Designing a minibinder against a DUF1292 domain-containing protein

The target is a DUF1292 domain-containing protein from Paenibacillaceae.

Target sequence: MNATILNAKMEHHADSGYVGQVQFTLESHKSTYEITFFSKKGRDWDYSLSFTKESGSEEELLAADALIEEDDELFDQLLDAVEAHMNK

Starting binder: RFEYELEYFRRGGYNVLIIRLRFEDEEGEEREREERIYFRNVSLENRIELAAYNMRRFENYIPRYEGEVYSGDRPYPISEDLYEEILRIIRR

Predicted structure:
Amino acid sequence: MNATILNAKMEHHADSGYVGQVQFTLESHKSTYEITFFSKKGRDWDYSLSFTKESGSEEELLAADALIEEDDELFDQLLDAVEAHMNK
Amino acid sequence: RFEYELEYFRRGGYNVLIIRLRFEDEEGEEREREERIYFRNVSLENRIELAAYNMRRFENYIPRYEGEVYSGDRPYPISEDLYEEILRIIRR
């Protein structure tokens, strides 16, 4: 499944690591999501998932998270958007 | 004027942080914002980093105040009280 990327950004801080955020939508979902990625060294990424504006459907968000965990193409798409903004 | 409430709980494989903000807009009307941040399989340290970074969305609604809060070498534009409360509730 592919997401529609609305915005992506990345920051690097020497003591805290890499932080990236992607705002996106999924086909058939009504909510707009934001995924925040964090990696200390830029190799292993953790993330959090949230709504970008008002709270949407929790059921949809949990389904979106399940897809991100199961669909490597979706996860890679979102992470690639962040990594494209990394310095060098 | 600015108020906040925090809720933090575990549900199945998730940790969920809920941040509610109540404030008065420029016209004196009470407004409310609610953020829900979902974590799965994230270490305590990384949950703190992710939560703090997500607070950037409230930058325009969180009054600038005495002192800055730091995550490593990066200042966060949130109140020291709010940051400490987030730390306290996540560490539970």

All structures and binding outcomes here are computed predictions, not measurements.

What happens when the starting binder takes R11->H, E45->W and R74->P? This candidate is a far poorer predicted binder. Binder R11, on the first strand, forms a salt bridge with target E58, and E45, on the first helix, forms one with target K40; loop residue R74 has no steady contact. Losing both charge pairs is a plausible cause, but the model cannot place the candidate reliably.

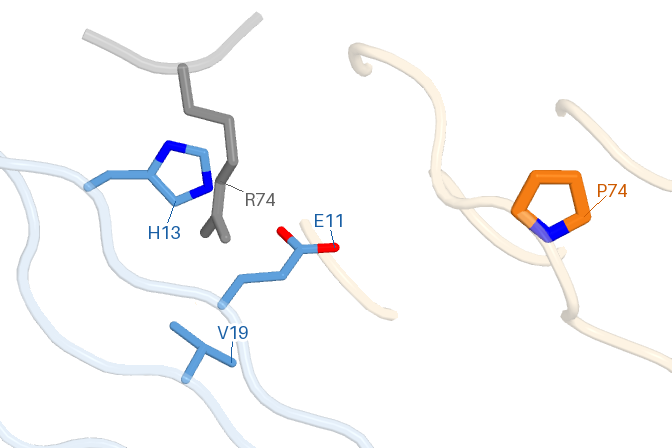
R74->P laid onto the earlier pose, with the old side chain gray, the new one orange and target E11, H13 and V19 blue. Dashes in these pictures mark polar contacts in a single prediction; a bond that most other predictions lack is treated as absent in the text.

How about E49->T and R57->H, both on that helix? Predicted binding is about the same. Threonine still lies against target F38, and histidine replaces a salt bridge to target E34 with a hydrogen bond and packing, so neither original charge appears essential.

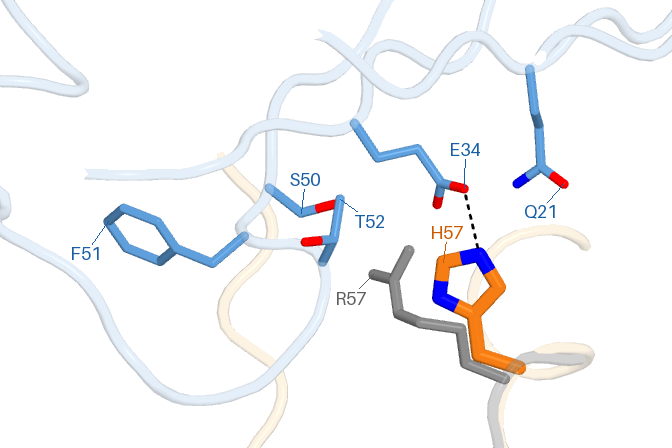
R57->H near target Q21, E34 and S50.

What do Y14->L, R40->I and E45->S do? They are predicted to weaken binding greatly, leaving no trustworthy pose. In the parent sequence, second-strand Y14 hydrogen-bonds to target D65, and loop residue R40 forms a salt bridge with it. Hydrocarbon side chains can do neither, and serine cannot keep the salt bridge to target K40. Any of these losses could be responsible.

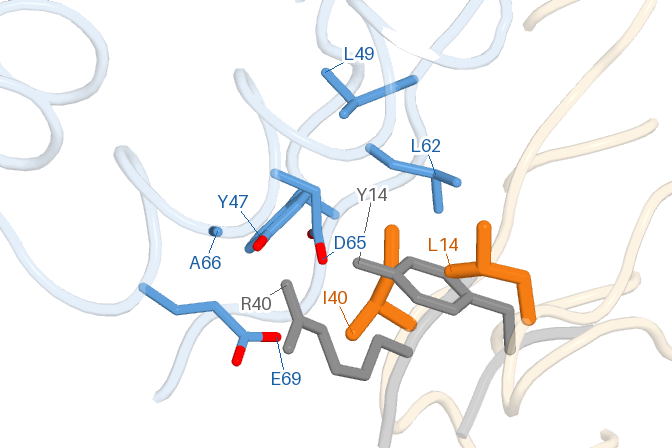
Y14->L and R40->I near target L62, D65 and E69.

Do I37->V, Y53->F and S79->A make a difference? The predicted effect is about neutral. On the helix, phenylalanine gives up a hydrogen bond to target E11 but still covers target E11, V19, Q21 and T36, suggesting that the hydroxyl is dispensable. Binder position 37, on the third strand, only grazes the target, and loop position 79 makes no lasting contact.

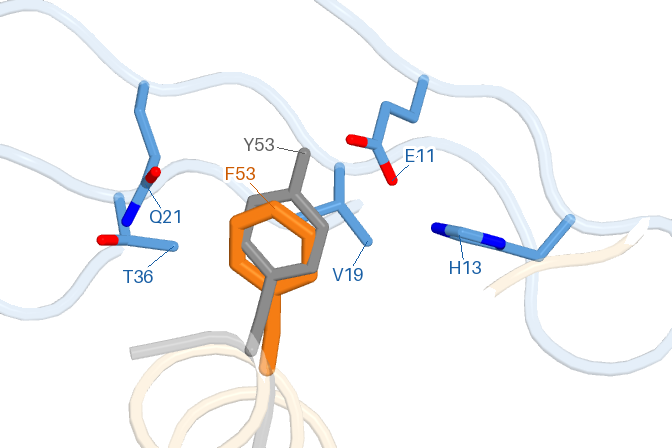
Y53->F among target E11, V19, Q21 and T36.

What follows from Y38->N with R57->I? The pair is predicted to destabilize the complex severely, and the pose becomes uncertain. Binder Y38, on the third strand, pairs its backbone with target L49, hydrogen-bonds to target E58 and rests against target L61 and L62. Asparagine is probably too small and polar for those leucines, though isoleucine also forfeits the salt bridge to target E34.

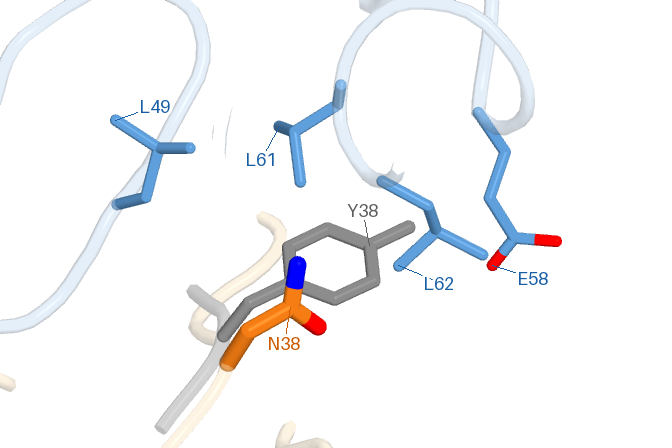
Y38->N laid onto the earlier pose, beside target L49, E58, L61 and L62.

Where do I37->T and E49->Y leave us? Predicted binding is essentially unchanged. Threonine gains a hydrogen bond to target S50, and tyrosine reaches target S16 as well as F38, while binder L50 loses touch with target S48. New contacts need not add up to a gain.

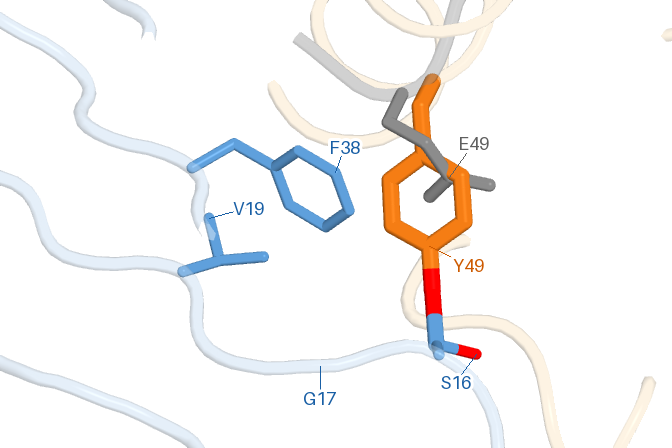
E49->Y near target S16, V19 and F38.

What if the helix carries N46->L and L50->I? By the model, this candidate is far less likely to bind, and it has no dependable pose. Binder N46 hydrogen-bonds to target D46, which a leucine side chain cannot do. Binder L50 sits against target T36, F38, Y47 and S48, where isoleucine's different branching may fit badly. The two effects cannot be separated.

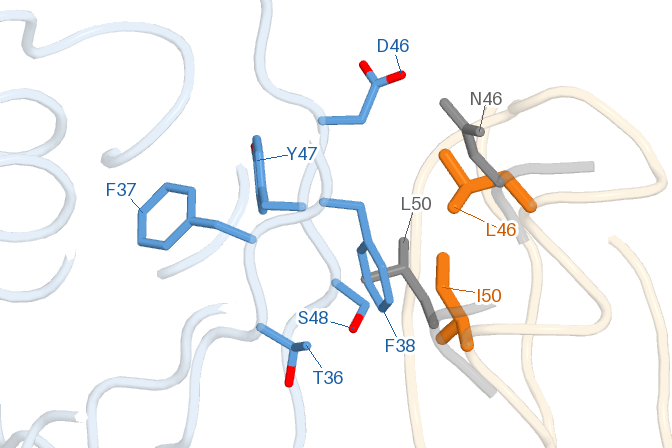
N46->L and L50->I facing target T36, F38, D46 and S48.

How does the starting binder, still the parent sequence, respond to F39->M and Y53->F? The predicted effect is positive, and both mutations are carried forward. Methionine, on the third strand, keeps the contact with target S48, while F53 again keeps its packing without the hydrogen bond. Y53->F appeared earlier in a neutral candidate, which hints at a role for the flexible methionine, but the contacts do not explain the gain.

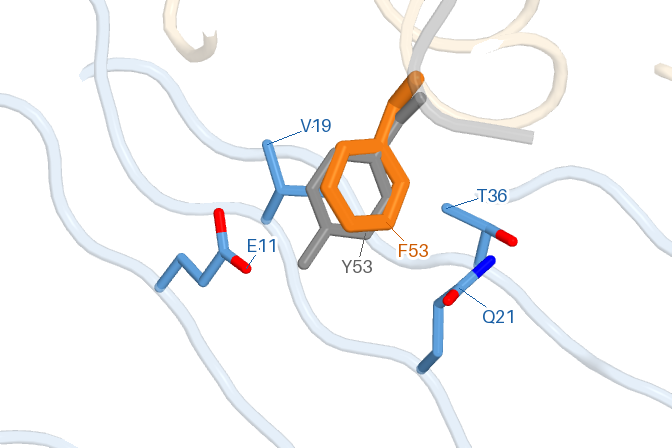
Y53->F with target E11, V19, Q21 and T36.

What comes of adding G12->Q, R57->F and I78->L? They are predicted to weaken binding and are dropped. Phenylalanine trades the salt bridge to target E34 for packing against target K9, E11 and Q21. Binder loop positions 12 and 78 make no steady contact, yet the pose shifts and binder R11 loses its salt bridge to target E58. That displacement may be the cost.

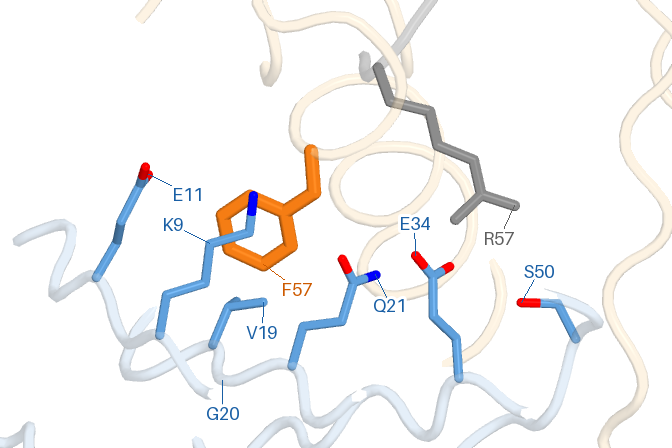
R57->F near target K9, E11, Q21 and E34.

And E35->K, I37->V and P75->A? This candidate is a better predicted binder and becomes the parent sequence. On the third strand, a glutamate that hardly meets the target becomes a lysine paired with target E34, which binder R57 releases. V37 remains peripheral, and alanine loses the loop proline's contacts with target H13, S16 and V19. The new charge pair is an appealing explanation, though it is not tested alone.

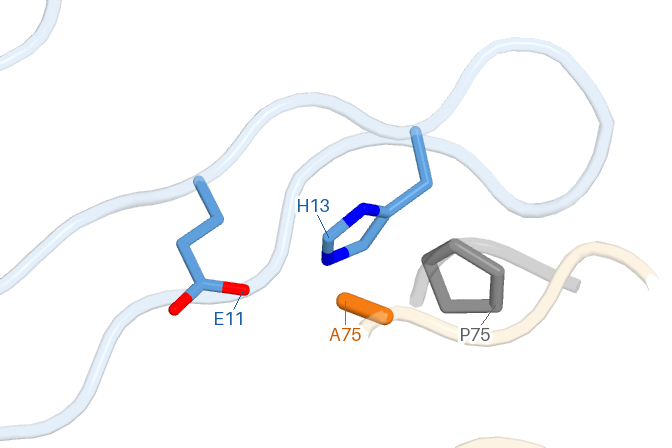
P75->A near target E11 and H13, with the old binder laid onto the new pose.

Do the loop mutations G12->Q and S79->A matter? Their predicted effect is strongly negative. Neither position holds the target before or after, but the pose shifts again, breaking the salt bridge from binder R11 to target E58 and parting binder Y38 from target L62. Glycine allows unusual backbone angles, so its loss may reshape the loop in this particular sequence.

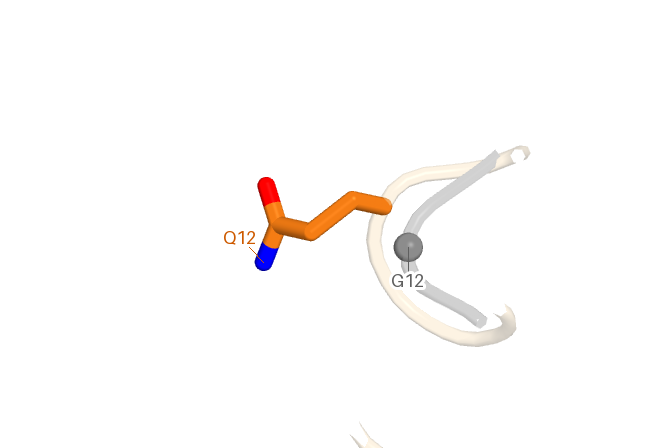
G12->Q, with no target residue close enough to draw.

What about larger side chains, with Y38->W and L50->F? They are predicted to destabilize the complex. Tryptophan keeps the backbone pairing and reaches target F51, but loses the hydrogen bond to target E58 and the contact with L62. Phenylalanine spreads onto target D46, while binder N54 loses its hydrogen bond to target S48. The added bulk apparently does not repay those losses.

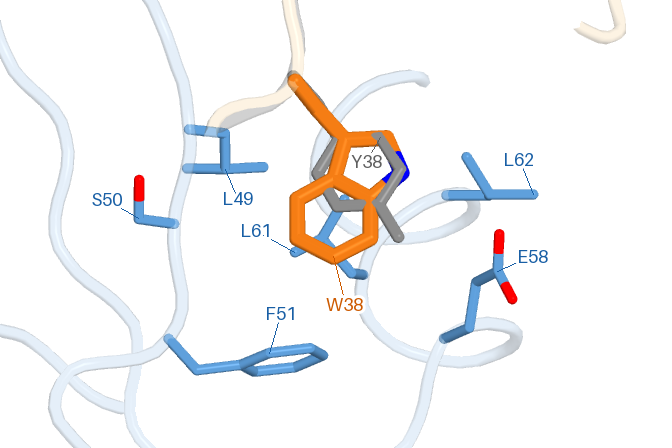
Y38->W near target L49, F51, E58 and L61.

How do N41->Q, E49->K and A75->P fare? The candidate is a poorer predicted binder. Binder loop position 41 loses a faint contact with target D46, lysine still touches target F38, and the restored proline recovers none of its former contacts. These small changes offer no clear explanation.

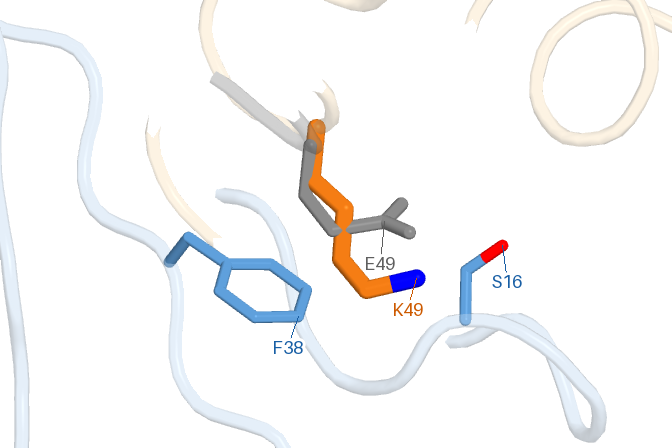
E49->K beside target S16 and F38.

What would you expect from E34->W, Y38->L and A75->Y in the binder? They are predicted to weaken binding sharply. Tryptophan, on the third strand, settles against target S55, and tyrosine reaches target H13. Leucine preserves the backbone pairing and the contacts with target L61 and L62, but no longer engages target E58. Every replacement of binder Y38 removes its hydroxyl, suggesting that the bond to E58 matters, although other mutations always come along.

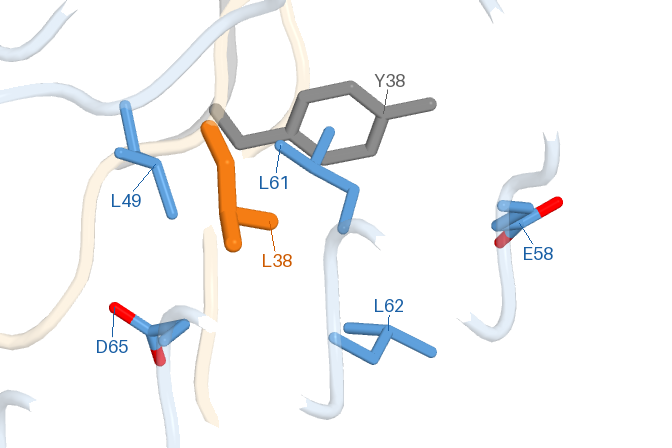
Y38->L among target L49, E58, L61, L62 and D65.

What happens with E49->A, R57->F and E59->L, all on the first helix? They are predicted to strengthen binding, and all three enter the parent sequence. Binder R57, by now paired with target E11, also lies near the like charge of target K9. Phenylalanine instead covers target K9, E11, V19 and Q21, while binder F53 exchanges target E11 and Q21 for H13 and S16. Alanine still reaches target F38, L59 has no regular partner, and binder R36 gains a backbone hydrogen bond to target S50. Broader aromatic packing may help, but R57->F also appeared in a poorer candidate, so its company seems to matter.

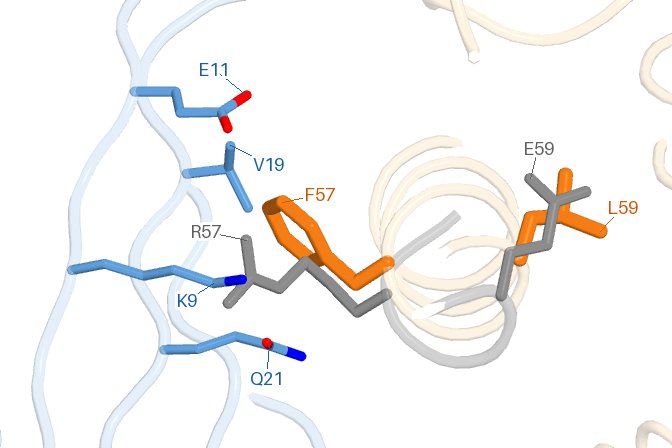
R57->F and E59->L, with target K9, E11, V19 and Q21.

What is the effect of Y4->K on the first strand and A51->G on the helix? By the model, the candidate is less likely to bind. Neither position steadily touches the target, yet binder A75 and P77 lose interactions with target S16 and H13. The cause may lie in the binder's own fold, since glycine tends to loosen helices.

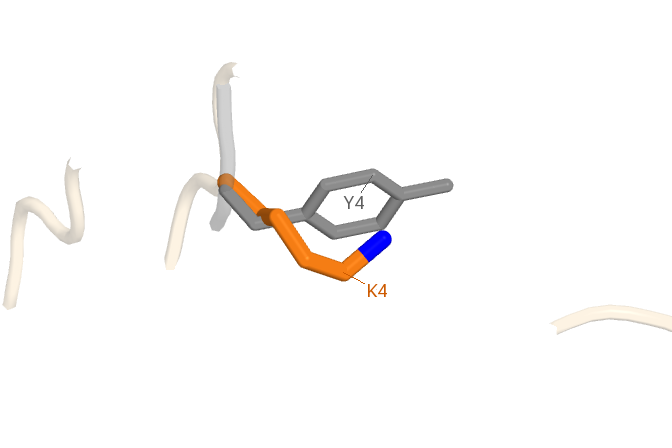
Y4->K, with no target residue near enough to show.

How do L6->I, G12->Q and R74->F compare? Predicted binding stays about level, and the parent sequence is retained. Binder position 6, on the first strand, stays off the interface, position 74 still skims target D15, and glutamine just brushes target E58 and L62. This time binder R11 keeps its salt bridge, so any cost of G12->Q seems to depend on the surrounding sequence.

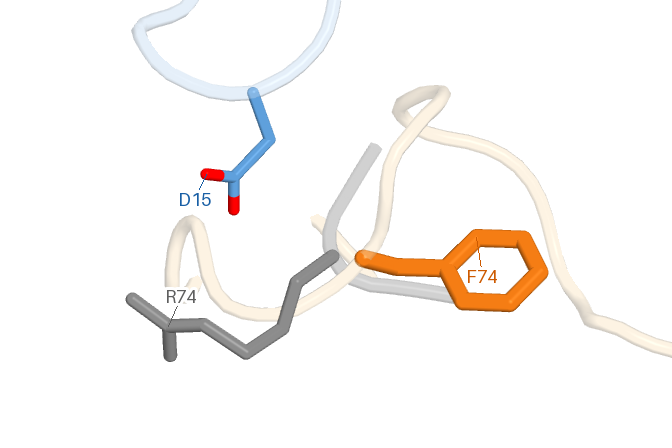
R74->F beside target D15.

The best design overall carries E35->K, I37->V, F39->M, E49->A, Y53->F, R57->F, E59->L and P75->A. It is a far better predicted binder than the start, with a confidently modelled interface.

Final sequence: RFEYELEYFRRGGYNVLIIRLRFEDEEGEEREREKRVYMRNVSLENRIALAAFNMRFFLNYIPRYEGEVYSGDRAYPISEDLYEEILRIIRR

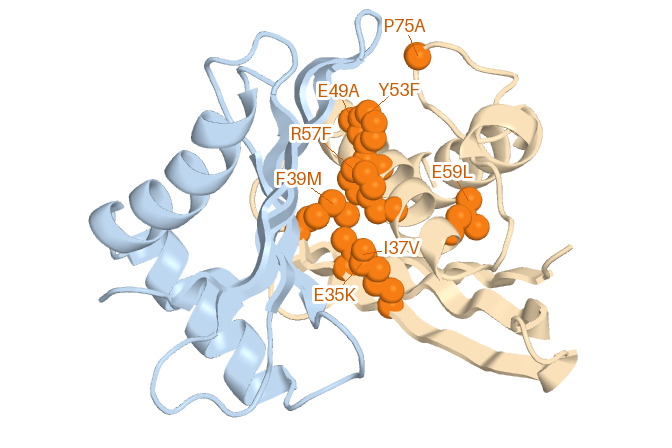
The final complex, with the target pale blue, the binder pale orange and the side chains that differ from the start as orange spheres.

So what does this target want? The predictions favor a binder strand whose backbone bonds to target L49 and S50, with tyrosine at position 38 to meet both target E58 and L61. Around it they favor complementary charges: binder R11, K35, R40 and E45 opposite target E58, E34, D65 and K40, respectively, with binder Y14 also bonding to target D65.

On the binder's helix, they favor leucine at 50 against the target's sheet, hydrogen-bonding asparagines at 46 and 54, and, in the final combination, phenylalanines at 53 and 57 near target V19. Binder positions 37 and 49 tolerate several side chains. Because mutations always come in groups, these preferences are inferences. The predictions argue against replacing binder Y38 or L50 or removing the polar partners of target E58, D65, D46 and K40, and for caution at binder Y4, G12 and A51, which may shape the interface without touching the target.